A binder for this site on the divalent-cation tolerance protein CutA has to satisfy several kinds of chemistry at once. Acidic side chains lie among aromatic rings, spread over strands, helices and loops. Covering the rings can be favorable, but any carboxylate or backbone group that loses its water in the process needs a new polar partner.

The target sequence was: MKLIVYCTCPDKGVAETIAEMLVERRLAACVNILPQVQSIYRWQGQIEHDDEILLLIKSDVAHFESLREAIMAQHPYDLPEIIGVPVAAGHPEYLTWITNELTKS

The starting binder was a nanobody (VHH) with this sequence: QVQLQESGGGLVQPGGSLRLSCAASGFTFSSSRMYWVRQAPEKGLEWVSTISSDGSITYYKDSVKGRFTVSRDNAKNTLYLQMNSLKPEDAAQYYCATGMIRGSSIEYRGQGTQVTVSS

The predicted pose of the binder on its target:
């Protein structure tokens, strides 16, 4: 099952480092880097606002735990956003390309 | 109880250098990731740098990369930030931090030390 994995980063340098590492290690086929995301959430009773960078990571369920561990090793947060969303439908050749990139040696 | 004490701030000219220190106690420092964050007047907290528990992995905000160096001495329970080529935009209250960290949200931080950059 293909996943889009969401991960937020504090800036572009961290985002690029993580994205390149995931592709090089074949834990992701592709990573989109979306600048200028505002994160709004409650922390210790207060509403917080962060300016962050969003990664959209193309992977699958089989690689998720290795991908999560690799992100944790490189991410400056203790509580990074790492959430997988199932791909319900996709262009078949693109989905096949994702499988091939994750399984090549 | 987690205690963090920052020191080493002061007034410098643009292009100058400062070295910040943070004395830590009340937790296992050598097992903890450590952070530097800063706050300018009328602004929120801003992440500056992260260092892994053994010091082998360091992270920097893009605007300070190449100018700032984070380090730690686990035998002395001390965190450092070497700040070179200081700019007016670096002027802020600097805090060391630890615990659960997400973005600008911090579980534990010290009282901070002021860095002022003026011509």
């Amino acid at each position: 099952m293909k996943l889009i994995v969401y991960c937020t980063c504090p800036d572009k340098g961290v985002a690029e480092t993580i994205a390149e590492m995931l592709v090089e290690r074949r834990l992701a086929a592709c990573v989109n880097i979306l600048p200028q995301v505002q994160s709004i959430y409650r922390w210790q009773g207060q509403i917080e606002h962060d300016d962050e960078i969003l990664l959209l990571i193309k992977s699958d369920v089989a690689h998720f735990e290795s991908l999560r561990e690799a992100i944790m090793a490189q991410h400056p947060y203790d509580l990074p956003e790492i959430i997988g969303v199932p791909v319900a439908a996709g262009h078949p050749e693109y989905l096949t390309w994702i499988t091939n990139e994750l399984t090549k040696s | 109880q987690v205690q963090l004490q920052e020191s080493g701030g002061g007034l410098v000219q643009p292009g100058g250098s400062l070295r910040l220190s943070c004395a830590a106690s009340g937790f296992t420092f050598s097992s903890s990731r450590m952070y530097w964050v800063r706050q300018a007047p009328e602004k929120g907290l801003e992440w500056v740098s992260t260092i892994s528990s053994d010091g082998s992995i360091t992270y920097y905000k893009d605007s300070v990369k190449g100018r700032f160096t984070v380090s730690r001495d686990n035998a002395k329970n001390t965190l450092y930030l070497q700040m070179n080529s200081l700019k007016p935009e670096d002027a802020a209250q600097y805090y060391c931090a630890t615990g659960m960290i997400r973005g600008s949200s911090i579980e534990y931080r010290g009282q901070g030390t002021q860095v002022t950059v003026s011509s």

All structures and outcomes here came from a structure prediction model, not from measurement, and real binding may differ. Residues are numbered sequentially along each chain, not by an antibody scheme.

In the starting complex, binder residues R33 and Y35 of CDR1, W47 of the framework, and T50 and Y59 of CDR2 gathered around target P76. CDR3 reached from target D78 and L79 to the strand residues Y41, W43 and D50. Each design was made from the template, meaning the best design so far, which at first was the starting nanobody.

The first change was M100L in CDR3, where methionine lay against target W43, D78 and L79. Predicted affinity was far lower, and the model could not place the binder reliably. Leucine is similarly hydrophobic but branched and less flexible, so shape may have mattered, although there were no dependable contacts to test that idea.

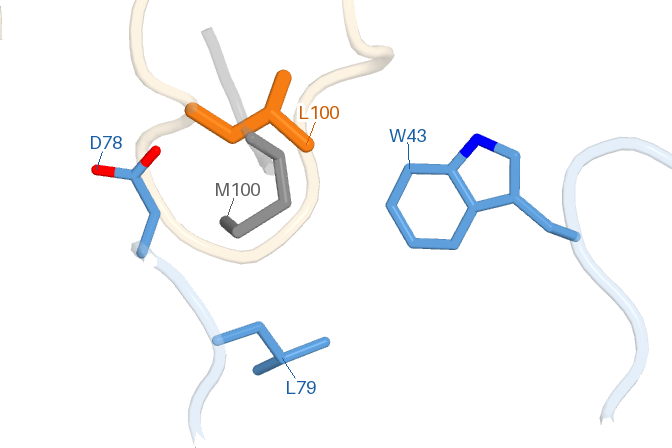
M100L laid onto the template's pose near target W43, D78 and L79, with the old side chain gray, the new one orange and target residues blue. Only one of the repeated predictions is pictured each time, with dashes for its possible hydrogen bonds; the discussion ignores those that don't recur across predictions.

I101G removed the side chain of a CDR3 residue whose backbone hydrogen-bonded to target D78 and L79. The change was predicted to destabilize the complex greatly, and no trustworthy pose emerged. Glycine can make the same backbone bonds, so the cost probably came from a floppier loop or the loss of nonpolar bulk.

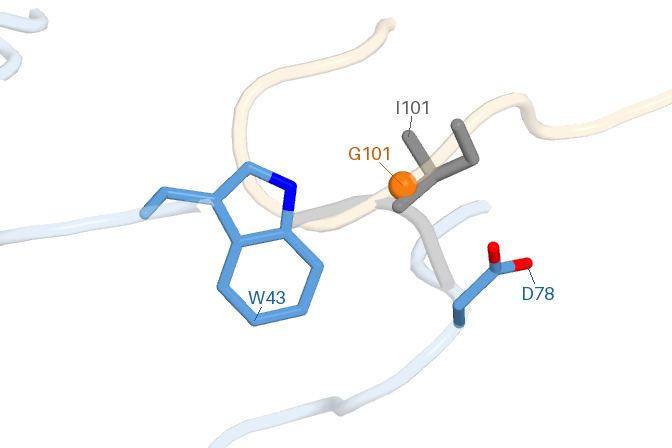
I101G beside target W43 and D78.

In CDR1, R33F replaced an arginine that formed a salt bridge with target D78, rested on P76 and hydrogen-bonded to the backbone of H75, P76 and Y77. This design was a poorer predicted binder, with an uncertain position on the target. A phenyl ring offers neither charge nor hydrogen-bond donors, which likely explained the loss.

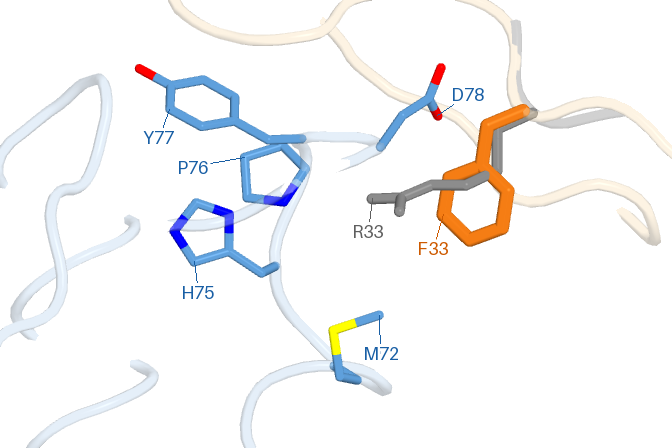
R33F with target M72, H75, P76, Y77 and D78.

Y35R changed a nearby CDR1 tyrosine that hydrogen-bonded to target D78 and the backbone of P76. Predicted affinity was about the same, and the template was kept. The binder shifted, with R35 lying against target P76, binder R33 gaining contacts with target M72 and D78, and binder W47 leaving target P10 and P76. These gains and losses may have cancelled.

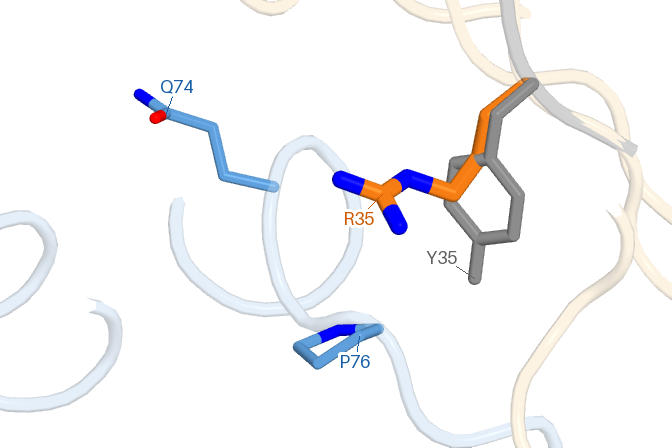
Y35R near target Q74 and P76, with the template laid onto the new pose.

G99Y/I106L altered two CDR3 residues at the edge of contact: G99 grazed target D78, and I106 grazed target W43 and Q44. The pair made a far poorer predicted binder, without a reliable pose. A tyrosine could have crowded the loop, but this design alone could not assign the damage to either change.

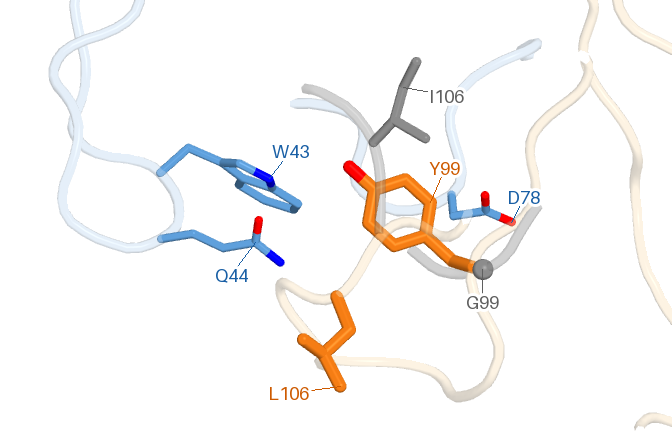
G99Y/I106L laid onto the template's pose, with target W43, Q44 and D78.

I106L was then made alone, at the same marginal contact with target W43 and Q44. Predicted affinity fell sharply, and the binding mode was again unresolved. In this template, moving a side-chain branch was enough to do harm without G99Y. The faint original contacts did not explain why.

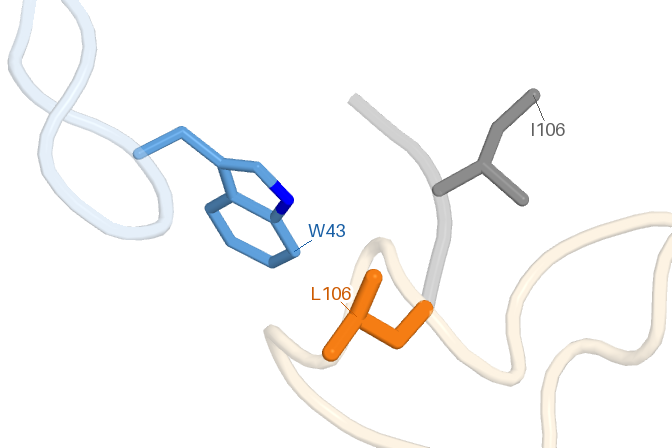
I106L laid onto the template's pose beside target W43.

S104K put a lysine in CDR3 where serine had hydrogen-bonded to target D50 through both side chain and backbone. Predicted affinity hardly moved, and the change was not retained. K104 kept the backbone bond and leaned on D50 without forming a salt bridge. Placing opposite charges close together evidently did not guarantee a gain.

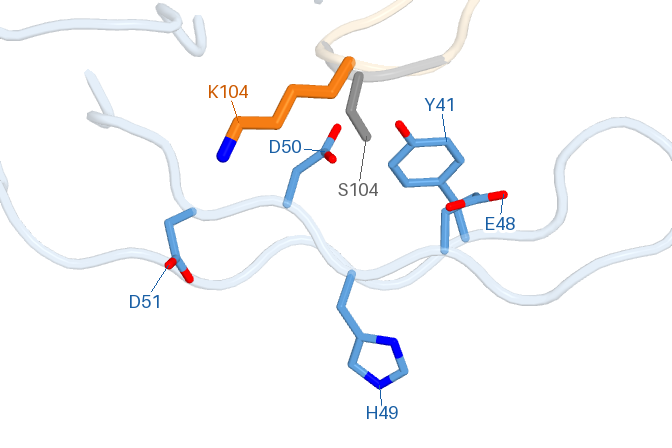
S104K with target Y41, E48, H49, D50 and D51.

M100I returned to the methionine that contacted target W43, D78 and L79. The result was a comparable predicted binder, so methionine stayed. Of those contacts, isoleucine kept only the one with W43. Since isoleucine was tolerated and leucine was not, neither branching nor hydrophobicity alone accounted for this position.

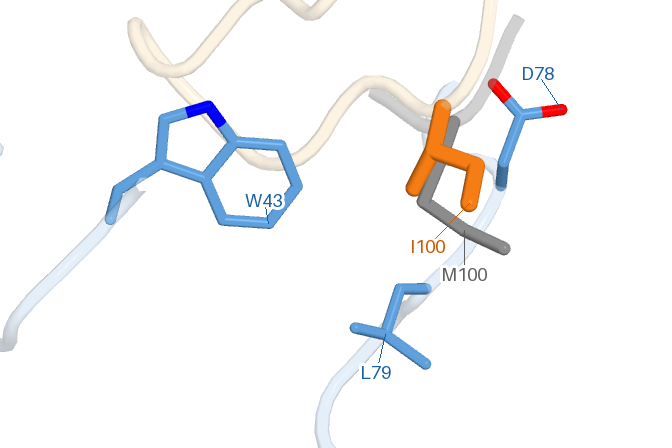
M100I among target W43, D78 and L79.

E107R reversed the charge of a CDR3 residue that only brushed target W43 and Q44. It was predicted neither to stabilize nor to destabilize the complex appreciably, and was set aside. The arginine remained peripheral, which probably made its charge unimportant. Elsewhere, binder G99 and M100 gained backbone hydrogen bonds to target D78, while M100 lost contact with target W43.

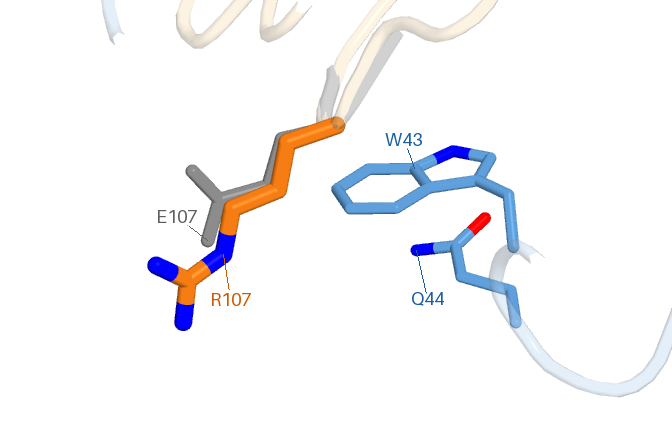
E107R near target W43 and Q44.

Y35N shortened the CDR1 side chain that bonded to target D78 and the P76 backbone. Predicted affinity was essentially unchanged, and so the template stood. Asparagine scarcely reached P76 and made neither bond, suggesting that the tyrosine's hydrogen bonds brought little net benefit in this setting.

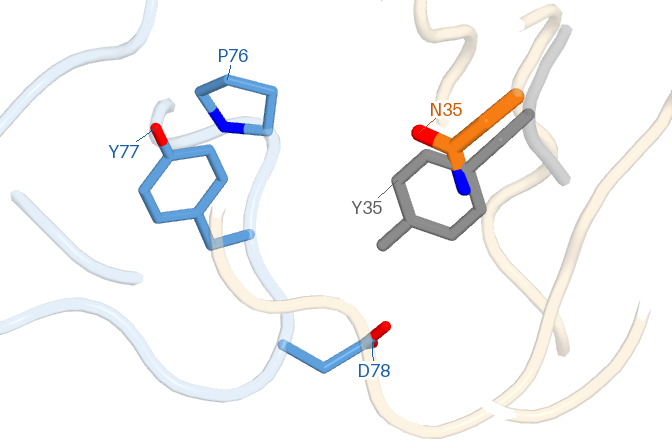
Y35N with target P76, Y77 and D78.

S105A removed the hydroxyl from a CDR3 serine that hydrogen-bonded to target Y41 and sat against Y41 and W43. The change was predicted to stabilize the complex greatly, and this design became the template. A105 still touched both rings and bonded to Y41 through its backbone, while binder Y35 gained contacts with target D78. A methyl group probably suited this aromatic surface better than a hydroxyl, which is costly to strip of water.

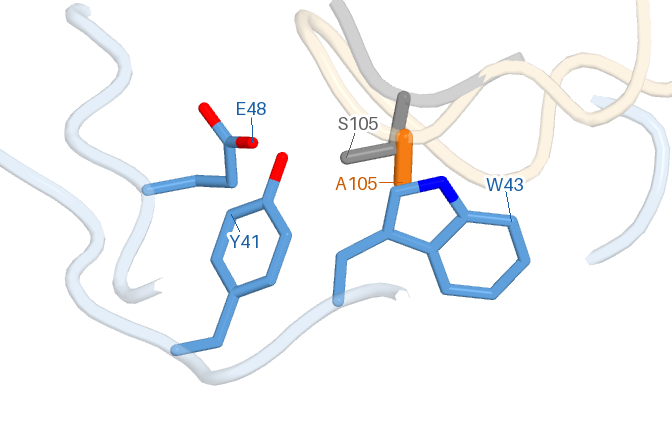
S105A with target Y41, W43 and E48.

R102V replaced a CDR3 arginine that, in the new template, formed salt bridges with target E52 and E81, hydrogen-bonded to T8 and S39, and lay along Y41 and Y77. Predicted affinity was lower, and arginine was kept. Valine made only a glancing contact with target L79, presumably lacking both the reach and the charge to engage the glutamates.

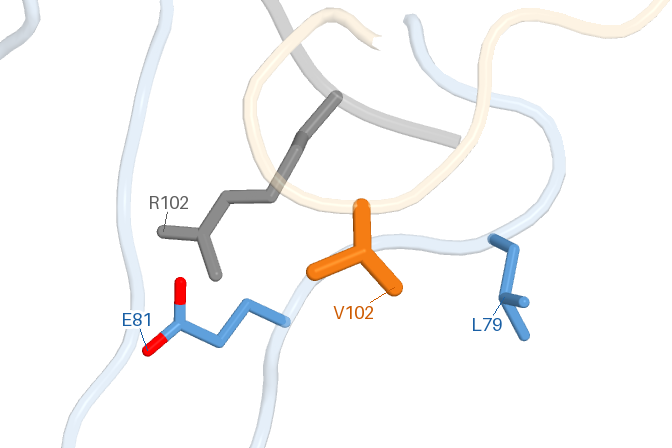
R102V near target L79 and E81, with the template laid onto the new pose.

G103A added a methyl group to a CDR3 glycine whose backbone hydrogen-bonded to target Y77. This was a better predicted binder and became the template, now carrying G103A/S105A. The alanine backbone bonded to target D50 as well as Y77, and binder G99 gained a backbone bond to target D78. Alanine restricts backbone motion, so it may have favored a loop shape that fitted the site.

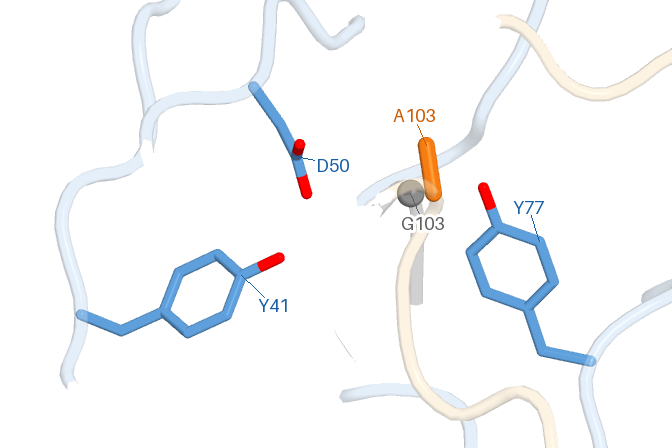
G103A with target Y41, D50 and Y77.

M100G removed a side chain that now rested on target Y77, from a residue whose backbone bonded to target D78. The change was predicted to destabilize the complex and was dropped. Glycine preserved the backbone bonds but lost the Y77 contact. Less packing and more loop flexibility were both plausible causes.

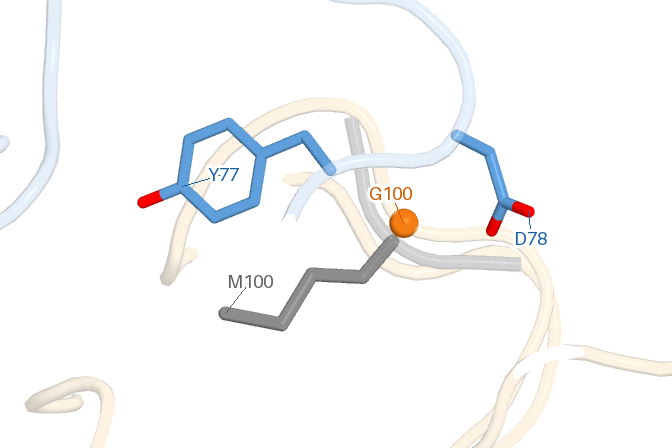
M100G beside target Y77 and D78.

Y35H/I106L combined changes in CDR1 and CDR3. In the template, Y35 touched target Y77 and D78 and hydrogen-bonded to P76 and D78, while the I106 backbone bonded to target W43. Predicted affinity was higher, and both changes entered the template. H35 kept a hydrogen bond to D78, and L106 kept the bond to W43. Binder R102 gained packing against target S39 and E52, although binder A103 lost its bonds to target D50 and Y77. Neither change was tested alone in this background, so neither could take the credit. I106L had been very damaging in the starting nanobody, so its effect apparently depended on the surrounding sequence.

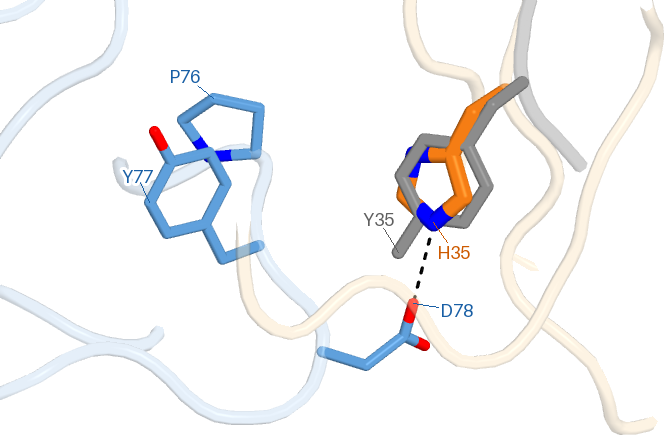
Y35H with target P76, Y77 and D78.

T50W/R102N enlarged a CDR2 threonine that touched target P76 and shortened the arginine paired with target E52 and E81. Predicted affinity was far lower, and neither change was kept. W50 spread over target Q74, H75 and P76, while binder R33 and Y59 lost hydrogen bonds to the backbone of target P76 and A73, respectively. N102 touched target Y41 and hydrogen-bonded to D50 and E52, but the salt bridges were gone. Lost charge pairing, crowding near P76, or both could have been responsible.

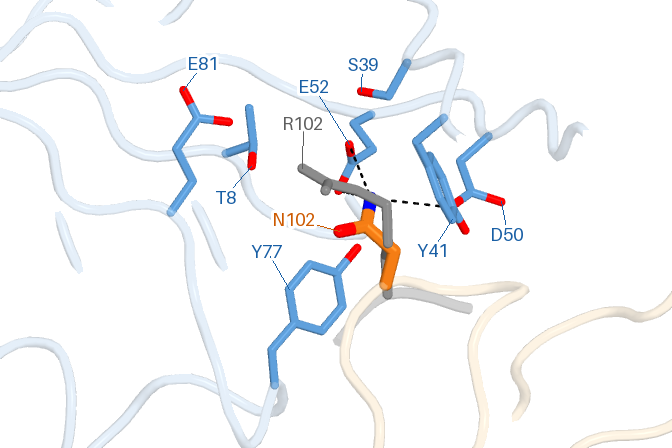
R102N with target T8, S39, Y41, D50, E52, Y77 and E81.

T50Y changed only the threonine against target P76. It gave a poorer predicted binder, leaving the template in place. Y50 still touched P76, but binder H35 traded its bond to target D78 for one to the P76 backbone. Binder R33 lost its own bond to that backbone, and binder W47 lost contact with target P10. The larger ring seemed to disturb its neighbors more than it helped.

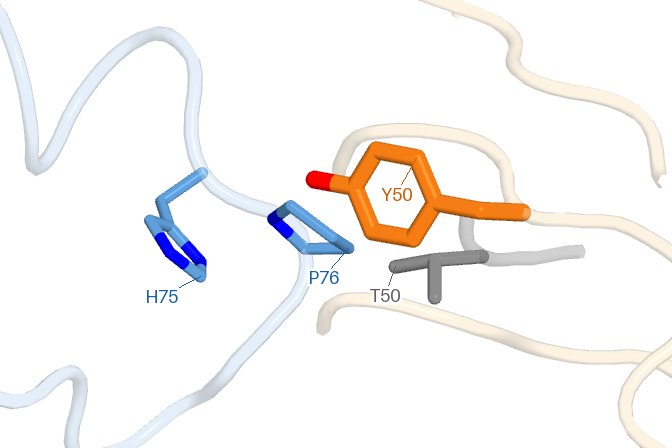
T50Y beside target H75 and P76.

The best design overall carried Y35H/G103A/S105A/I106L and was a far better predicted binder than the start, with a confidently modelled interface. Its sequence was: QVQLQESGGGLVQPGGSLRLSCAASGFTFSSSRMHWVRQAPEKGLEWVSTISSDGSITYYKDSVKGRFTVSRDNAKNTLYLQMNSLKPEDAAQYYCATGMIRASALEYRGQGTQVTVSS

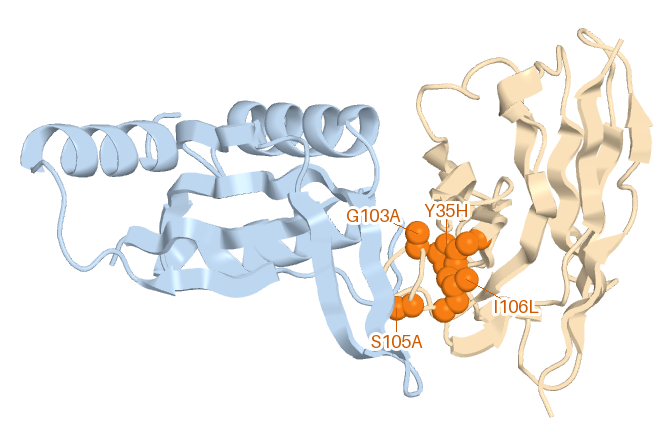
The whole final complex, with the target pale blue, the binder pale orange and the side chains that differ from the start as orange spheres.

Taken together, the predictions favored a binder whose CDR3 backbone hydrogen-bonded to target D78 and L79 on one side and Y41, W43 and D50 on the other. Within CDR3, they favored alanine at 105 against the target's aromatic rings, alanine over glycine at 103, and a long, positive arginine at 102 to reach target E52 and E81. Nonpolar side chains suited binder positions 100 and 101. Around target P76, the preferred binder residues were arginine at 33, donating hydrogen bonds to the target backbone, and a small threonine at 50, flanked by W47 and Y59, which were never varied. Binder position 35 accepted several polar side chains.

The predictions argued against glycine at binder positions 100 or 101, leucine at 100, a large ring at 50, and the uncharged replacements tried for R33 and R102. Added positive charge at 35, 104 or 107 brought no clear gain despite the acidic site. Leucine at 106 was acceptable only in the design that also carried H35, A103 and A105, so that choice had to be judged together with the rest of the sequence.